Side-chain substitutions in a minibinder against Dps

The starting design is an 88-residue helical minibinder that lies against a largely helical surface of Dps, a DNA-binding, ferritin-like protein that protects against oxidative damage.

Target sequence: MIEDLVSRVFAMRNAAHLAHWSTKSYAEHKALGKFYDELIDKIDSIIEAYQGWFGLIGEVRMIVMSKKDIAEAIRTDLTWMGANRDKICKKNTMMENLIDDLMQLYSTTHYKLVNLK

Starting binder sequence: SEMERIINEDAEEIMEAYMQKLMSGKYGAQMALIITELTGSPAVKAAMARLKEEAKGMPREERRARIREFARKFAAEAQRQLAEALAQ

Modelled complex:
Amino acid sequence: MIEDLVSRVFAMRNAAHLAHWSTKSYAEHKALGKFYDELIDKIDSIIEAYQGWFGLIGEVRMIVMSKKDIAEAIRTDLTWMGANRDKICKKNTMMENLIDDLMQLYSTTHYKLVNLK
Amino acid sequence: SEMERIINEDAEEIMEAYMQKLMSGKYGAQMALIITELTGSPAVKAAMARLKEEAKGMPREERRARIREFARKFAAEAQRQLAEALAQ
Repeated sequence: MIEDLVSRVFAMRNAAHLAHWSTKSYAEHKALGKFYDELIDKIDSIIEAYQGWFGLIGEVRMIVMSKKDIAEAIRTDLTWMGANRDKICKKNTMMENLIDDLMQLYSTTHYKLVNLK
Repeated sequence: SEMERIINEDAEEIMEAYMQKLMSGKYGAQMALIITELTGSPAVKAAMARLKEEAKGMPREERRARIREFARKFAAEAQRQLAEALAQ
């Protein structure tokens, strides 16, 4: 499960970076730039904690984001994280705090993309 | 336009502060999902768009007060939905 999270976050990070370059919206440009930078820091913290508690993760399959609407992609992966939160965190409080922090980043970024021009 | 950018920056500052406070509570994950459902809803998107249009004719303090009012109503609805979810 944790390897699937990493696959999704790396794909999202790359998709957000590409959208950051292609957008004509100043607000979207700023939001996406901050988003993909913060993503890497958060996933690094999550995986360091995970491996400290549960051992090395397995192989991560590198995937490419297929959705063209970056806001919808963010909402979709936020929903996936909510549905799989317990499987990812294994009742570990540190993992829960870190996953919730990642979910907050997705939620606030989604807001900026759909409600600010 | 510069005015649109300023309005967006005010809304981002104020709404993000309310959203972070909402998600910092005990049920942060559930709140993140509720907030995303609300911010993506046609009703909230339409209300924010109307507010931004009205704000173009407002002095800065009036604009920020109107955004805070919007944010308080948004937060109240998010808390109501969380309470409803927890009661089930």

The binder's first helix runs along target Q104, T108, Y111, K112 and L116. Its second covers target L78, M103, S107 and H110, and its third reaches N115 and L116. All structures and binding outcomes here are predictions, with no measured affinities behind them. Each variant carries two substitutions in the binder and is compared with the baseline, the best design up to that point.

1. In helix 2, binder A32 touches target M103 and hydrogen-bonds through its backbone to S107, while binder L33 rests on L78 and M103. What do A32P and L33M do? Predicted affinity is much lower. P32 keeps alanine's contacts, but M33 trades both of leucine's partners for target G82. Proline may strain the helix, or the hydrophobic fit may suffer; the pair leaves this open.

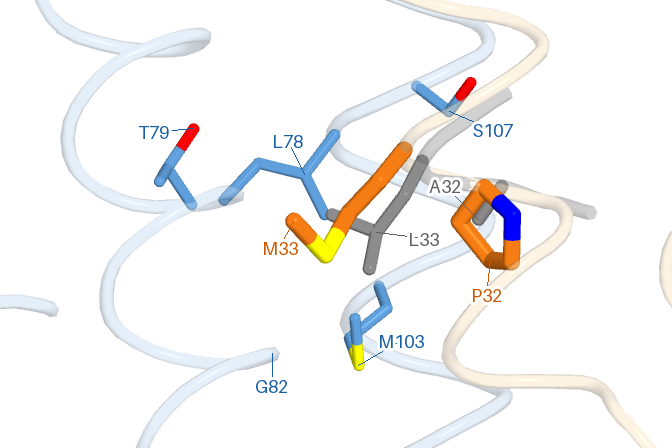
Substitutions L33M and A32P near target L78, G82, M103 and S107, with old side chains in gray, new ones in orange and target residues in blue. The close-ups each come from a single predicted structure, whose polar contacts are dashed; the text follows the consensus of the predictions, so the two can differ.

2. In helix 1, binder E16 forms a salt bridge with target K112, and binder M19 lies against T108 and Y111. How does the design fare with E16K and M19I? It is predicted to bind far more weakly. The model cannot place it reliably on the target. Lysine may be repelled by K112, and β-branched isoleucine may fit less well than methionine.

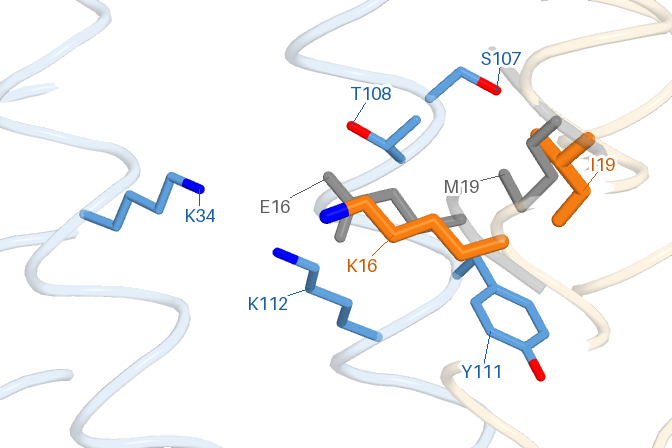
Substitutions M19I and E16K beside target T108, Y111 and K112.

3. Binder A29 touches target R85 and M103. Binder T39, also in helix 2, hydrogen-bonds to H110, contacts Y111 and bonds through its backbone to N115. What follows from A29V and T39V? Predicted affinity falls sharply. Lacking a hydroxyl, V39 loses the H110 bond. V29 keeps its partners, but binder A32 and L33 leave M103 and A32 loses its S107 bond, so the extra bulk may be lifting the helix.

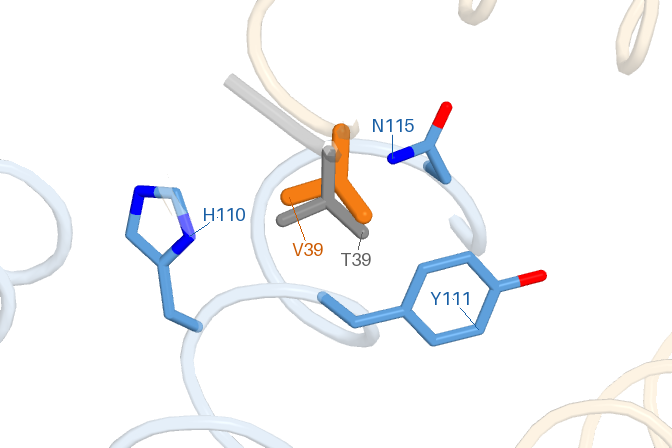
Substitution T39V with target H110, Y111 and N115.

4. Binder M15 leans on target Y111, and binder M23, farther along helix 1, meets Q104 and S107. What is the effect of M15L and M23P? The variant is predicted to bind much more weakly. L15 still reaches Y111, but P23 makes no lasting contact, and binder A32 and T36 lose their hydrogen bonds to S107. Proline, which has no backbone NH, plausibly distorts the helix, though leucine may contribute.

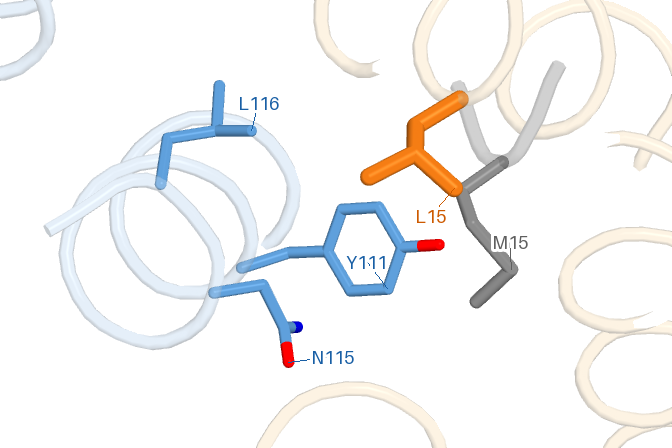
Substitution M15L near target Y111, N115 and L116.

5. Binder R5, early in helix 1, touches target Y26, and binder L33 sits on L78 and M103. Where do R5I and L33K leave the design? Its predicted affinity is lower. I5 retains Y26, whereas K33 finds no stable partner. A charged side chain probably suits this hydrophobic patch poorly, and new contacts near the target's C-terminus do not make up the difference.

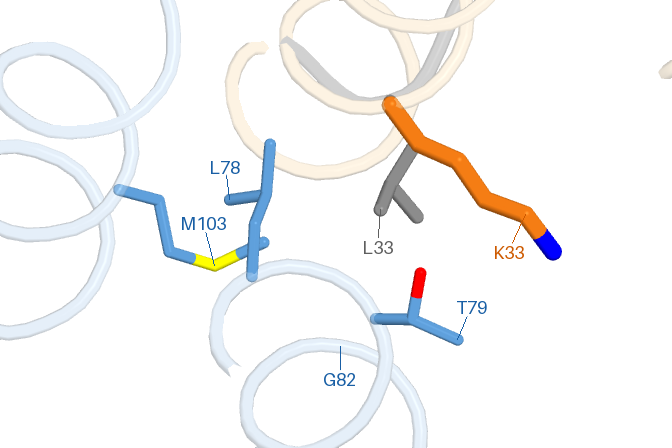
Substitution L33K beside target L78, G82 and M103.

6. Binder A11 in helix 1 only grazes target Y111 and L116, as binder I35 in helix 2 does S107. Do A11K and I35Q alter the picture? Predicted affinity is essentially unchanged. K11 touches L116 and hydrogen-bonds to Y111 and the backbone of N115, while Q35 stays marginal. Binder M23 loses S107 and binder K52 swaps its N115 bond for one to K117, so gains and losses may cancel.

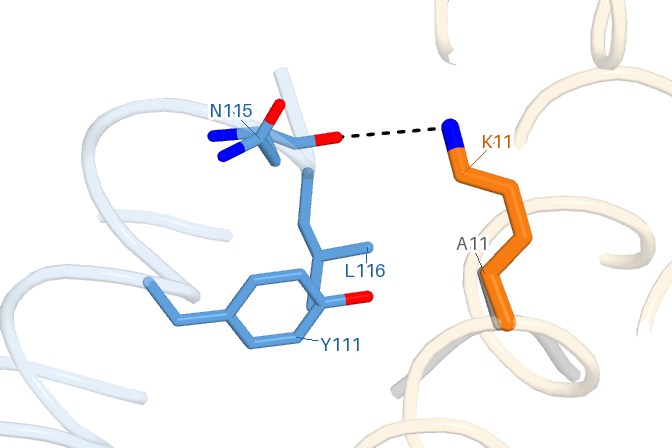
Substitution A11K with target Y111, N115 and L116.

7. Binder E16 pairs with target K112, and binder M19 spans T108 and Y111. What happens with E16K and M19Y? Much weaker binding is predicted. K16 holds no consistent contact, Y19 touches only Y111, and binder E12 slips off L116. Charge repulsion from K112 would fit both variants containing E16K, although each also alters position 19.

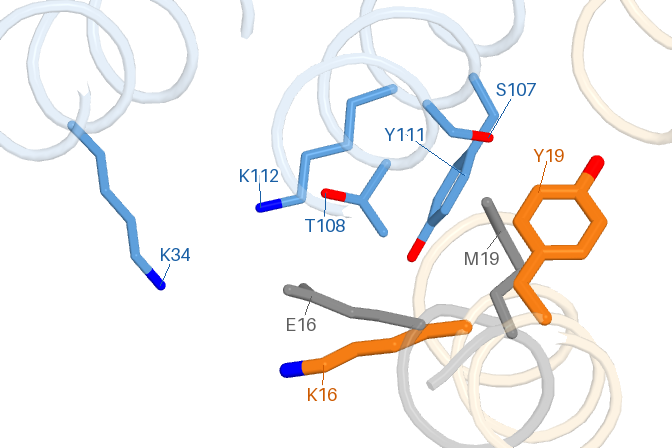
Substitutions M19Y and E16K near target T108, Y111 and K112.

8. Binder A11 lies just within reach of target Y111 and L116, and binder E16 makes its salt bridge to K112. How do A11I and E16M compare with the baseline? Predicted affinity stays about level. I11 meets L116, and M16 lies across T108, Y111 and K112. The salt bridge thus seems replaceable, perhaps because nonpolar contact compensates for it.

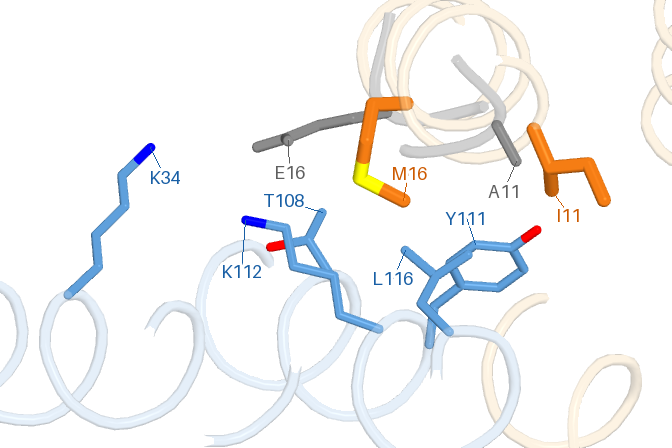
Substitutions E16M and A11I beside target T108, Y111, K112 and L116.

9. Binder A29 faces target R85 and M103, and binder L33 covers L78 and M103. What comes of A29R and L33S? Predicted affinity is far lower, and no dependable bound arrangement emerges. Arginine would bring bulk and positive charge close to R85, while serine removes much of leucine's hydrophobic surface. Either could be responsible.

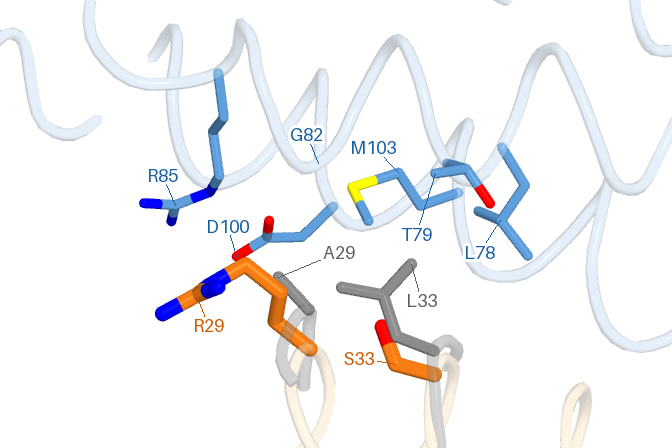
Substitutions A29R and L33S with target L78, R85, D100 and M103.

10. Binder E16 is paired with target K112, and binder M19 contacts T108 and Y111. What do E16M and M19F bring? The variant is predicted to bind more tightly, and both substitutions enter the baseline. M16 and F19 each rest against T108 and Y111, and binder K45 gains V114. Since E16M gave no net gain alongside A11I, the phenylalanine ring probably matters, perhaps by forming a shared nonpolar surface with M16. It is not tested alone.

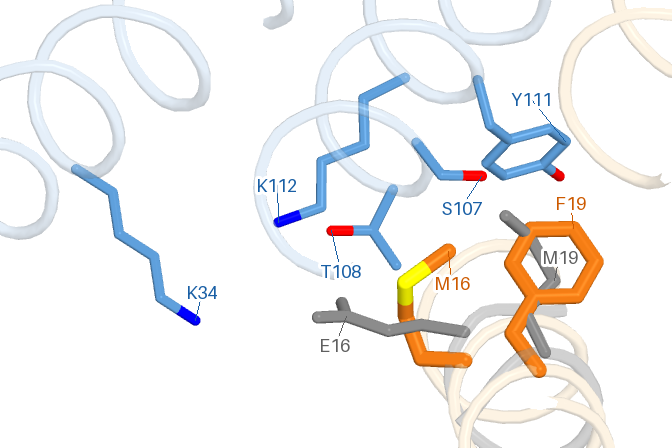
Substitutions E16M and M19F near target T108, Y111 and K112.

11. Binder M16 now touches target T108 and Y111, while binder M23 contacts Q104 and hydrogen-bonds to it through the backbone. How does the baseline respond to M16W and M23S? Predicted affinity drops steeply. W16 keeps only T108, and S23 touches Q104 without the hydrogen bond. Rigid tryptophan may not settle where flexible methionine does, and serine offers less surface.

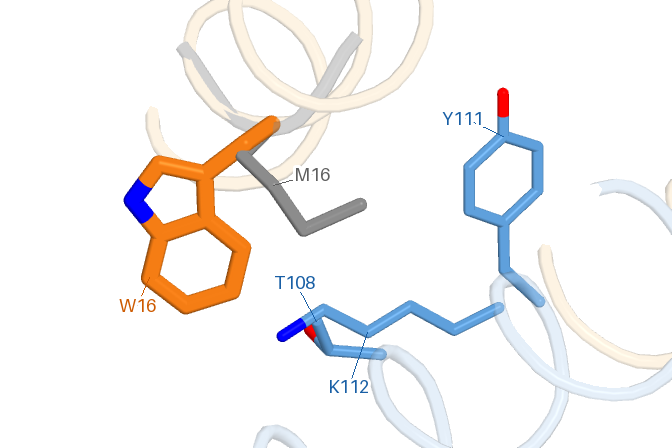
Substitution M16W beside target T108, Y111 and K112.

12. Binder E12 in helix 1 forms a salt bridge with target K112 and touches L116. Binder A32 sits against M103, its backbone bonded to S107. What results from E12K and A32F? The design is predicted to bind far more weakly, and its position on the target becomes uncertain. Lysine would turn the remaining attraction to K112 into repulsion, and phenylalanine may be too large for alanine's space.

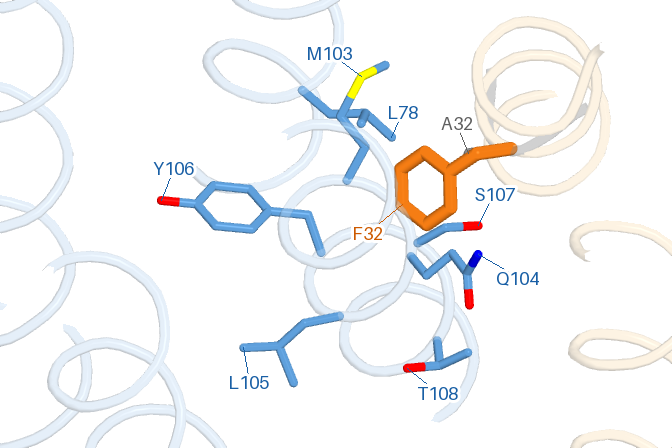
Substitution A32F near target M103, Q104 and S107, with the variant superimposed on the baseline's pose.

13. Binder M23 lies against target Q104, and binder A29 against R85 and M103. What is the outcome of M23L and A29L? Predicted affinity is much lower, with no trustworthy placement from which to read contacts. Crowding at position 29 would agree with the valine and arginine variants, but the loss of methionine at 23 may also count.

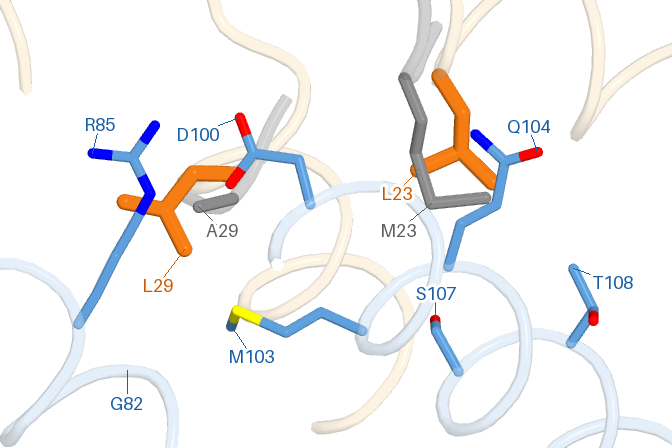
Substitutions A29L and M23L with target R85, M103, Q104 and S107.

14. Binder E9 in helix 1 has no regular partner on the target, whereas binder A32 meets M103 and S107. What do E9A and A32R produce? The prediction is for far weaker binding, without a well-defined complex. Because E9 lies outside the contact surface, the likelier cause is a long, charged arginine where alanine sits close against the target.

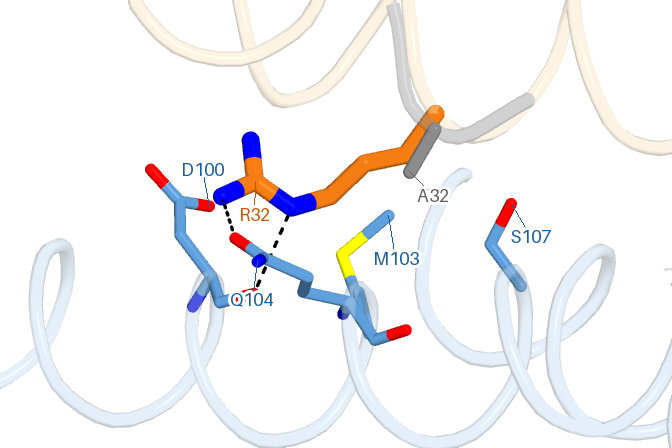
Substitution A32R near target D100, M103, Q104 and S107.

15. Binder A11 brushes target Y111 and L116, and binder V44 in helix 3 scarcely reaches N115. How do A11L and V44F play out? Predicted affinity is higher, and both join the baseline. L11 contacts L116 and bonds through its backbone to Y111, while F44 lies against Y111 and N115. Filling space around Y111 seems to outweigh losses elsewhere, including binder T39's bond to H110. Earlier variants enlarging position 11 gave no net gain, which hints at F44 without isolating it.

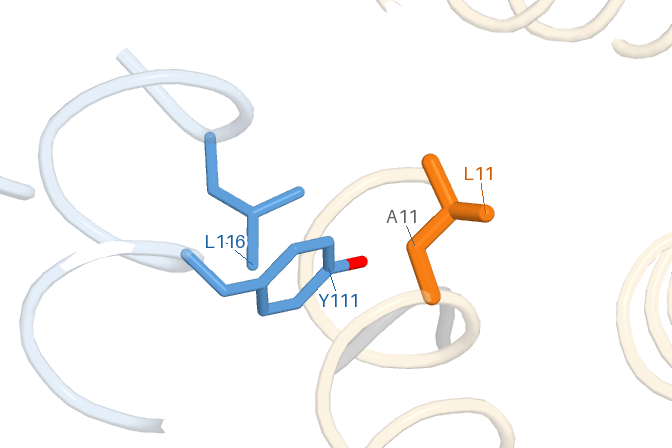
Substitution A11L beside target Y111 and L116.

16. Binder A29 contacts target R85 and M103, and binder I35 skims S107. What changes with A29P and I35Q? This variant is predicted to bind more weakly. P29 adds target D100 and Q35 hydrogen-bonds to S107, but binder A32 and L33 both lose M103, and L11 loses its Y111 bond. I35Q was tolerated alongside A11K, so proline shifting helix 2 is the more plausible cause.

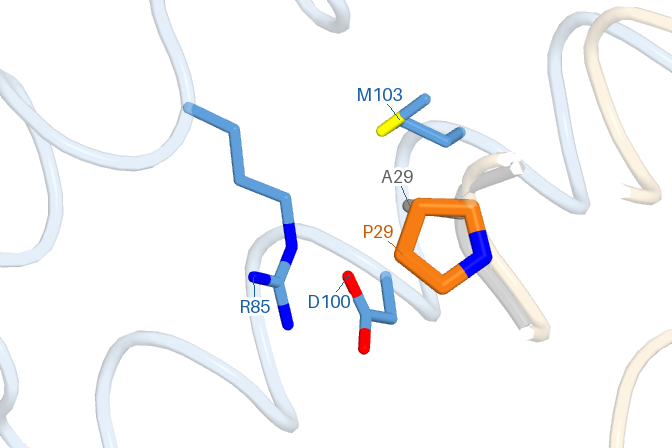
Substitution A29P with target R85, D100 and M103.

The best design overall is variant 15, carrying A11L, E16M, M19F and V44F. It is predicted to bind much more tightly than the starting design, and its interface is modelled with confidence.

Final binder sequence: SEMERIINEDLEEIMMAYFQKLMSGKYGAQMALIITELTGSPAFKAAMARLKEEAKGMPREERRARIREFARKFAAEAQRQLAEALAQ

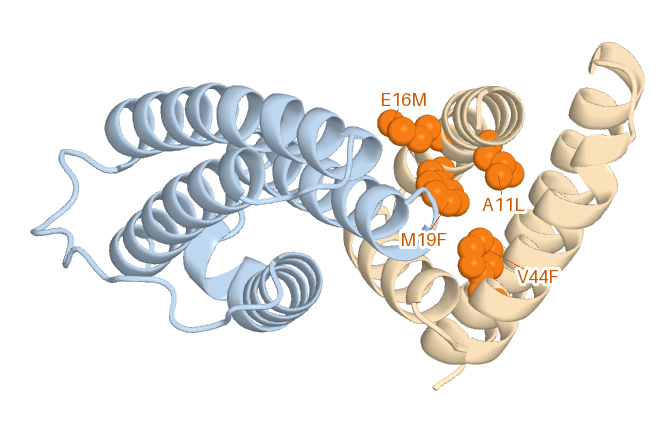
The whole final complex, with the target in pale blue, the binder in pale orange and side chains that differ from the start as orange spheres.

The predictions favor nonpolar coverage around target T108, Y111 and L116, supplied by binder L11, M15, M16, F19, F44 and M48. Near target K112, they favor keeping glutamate at binder position 12 and accept methionine at 16. Every variant placing lysine at either position has much lower predicted affinity.

Around target L78, M103 and S107, the predictions favor the original close fit: small alanines at binder positions 29 and 32, leucine at 33, and methionine at 23 against Q104. Binder T36 supplies a hydrogen bond to S107, and T39 one from its backbone to N115. Since substitutions come in pairs, these individual preferences are inferences. Taken together, they argue against bulk at 29 and 32, polar or charged side chains at 33, and proline in the contacting helices.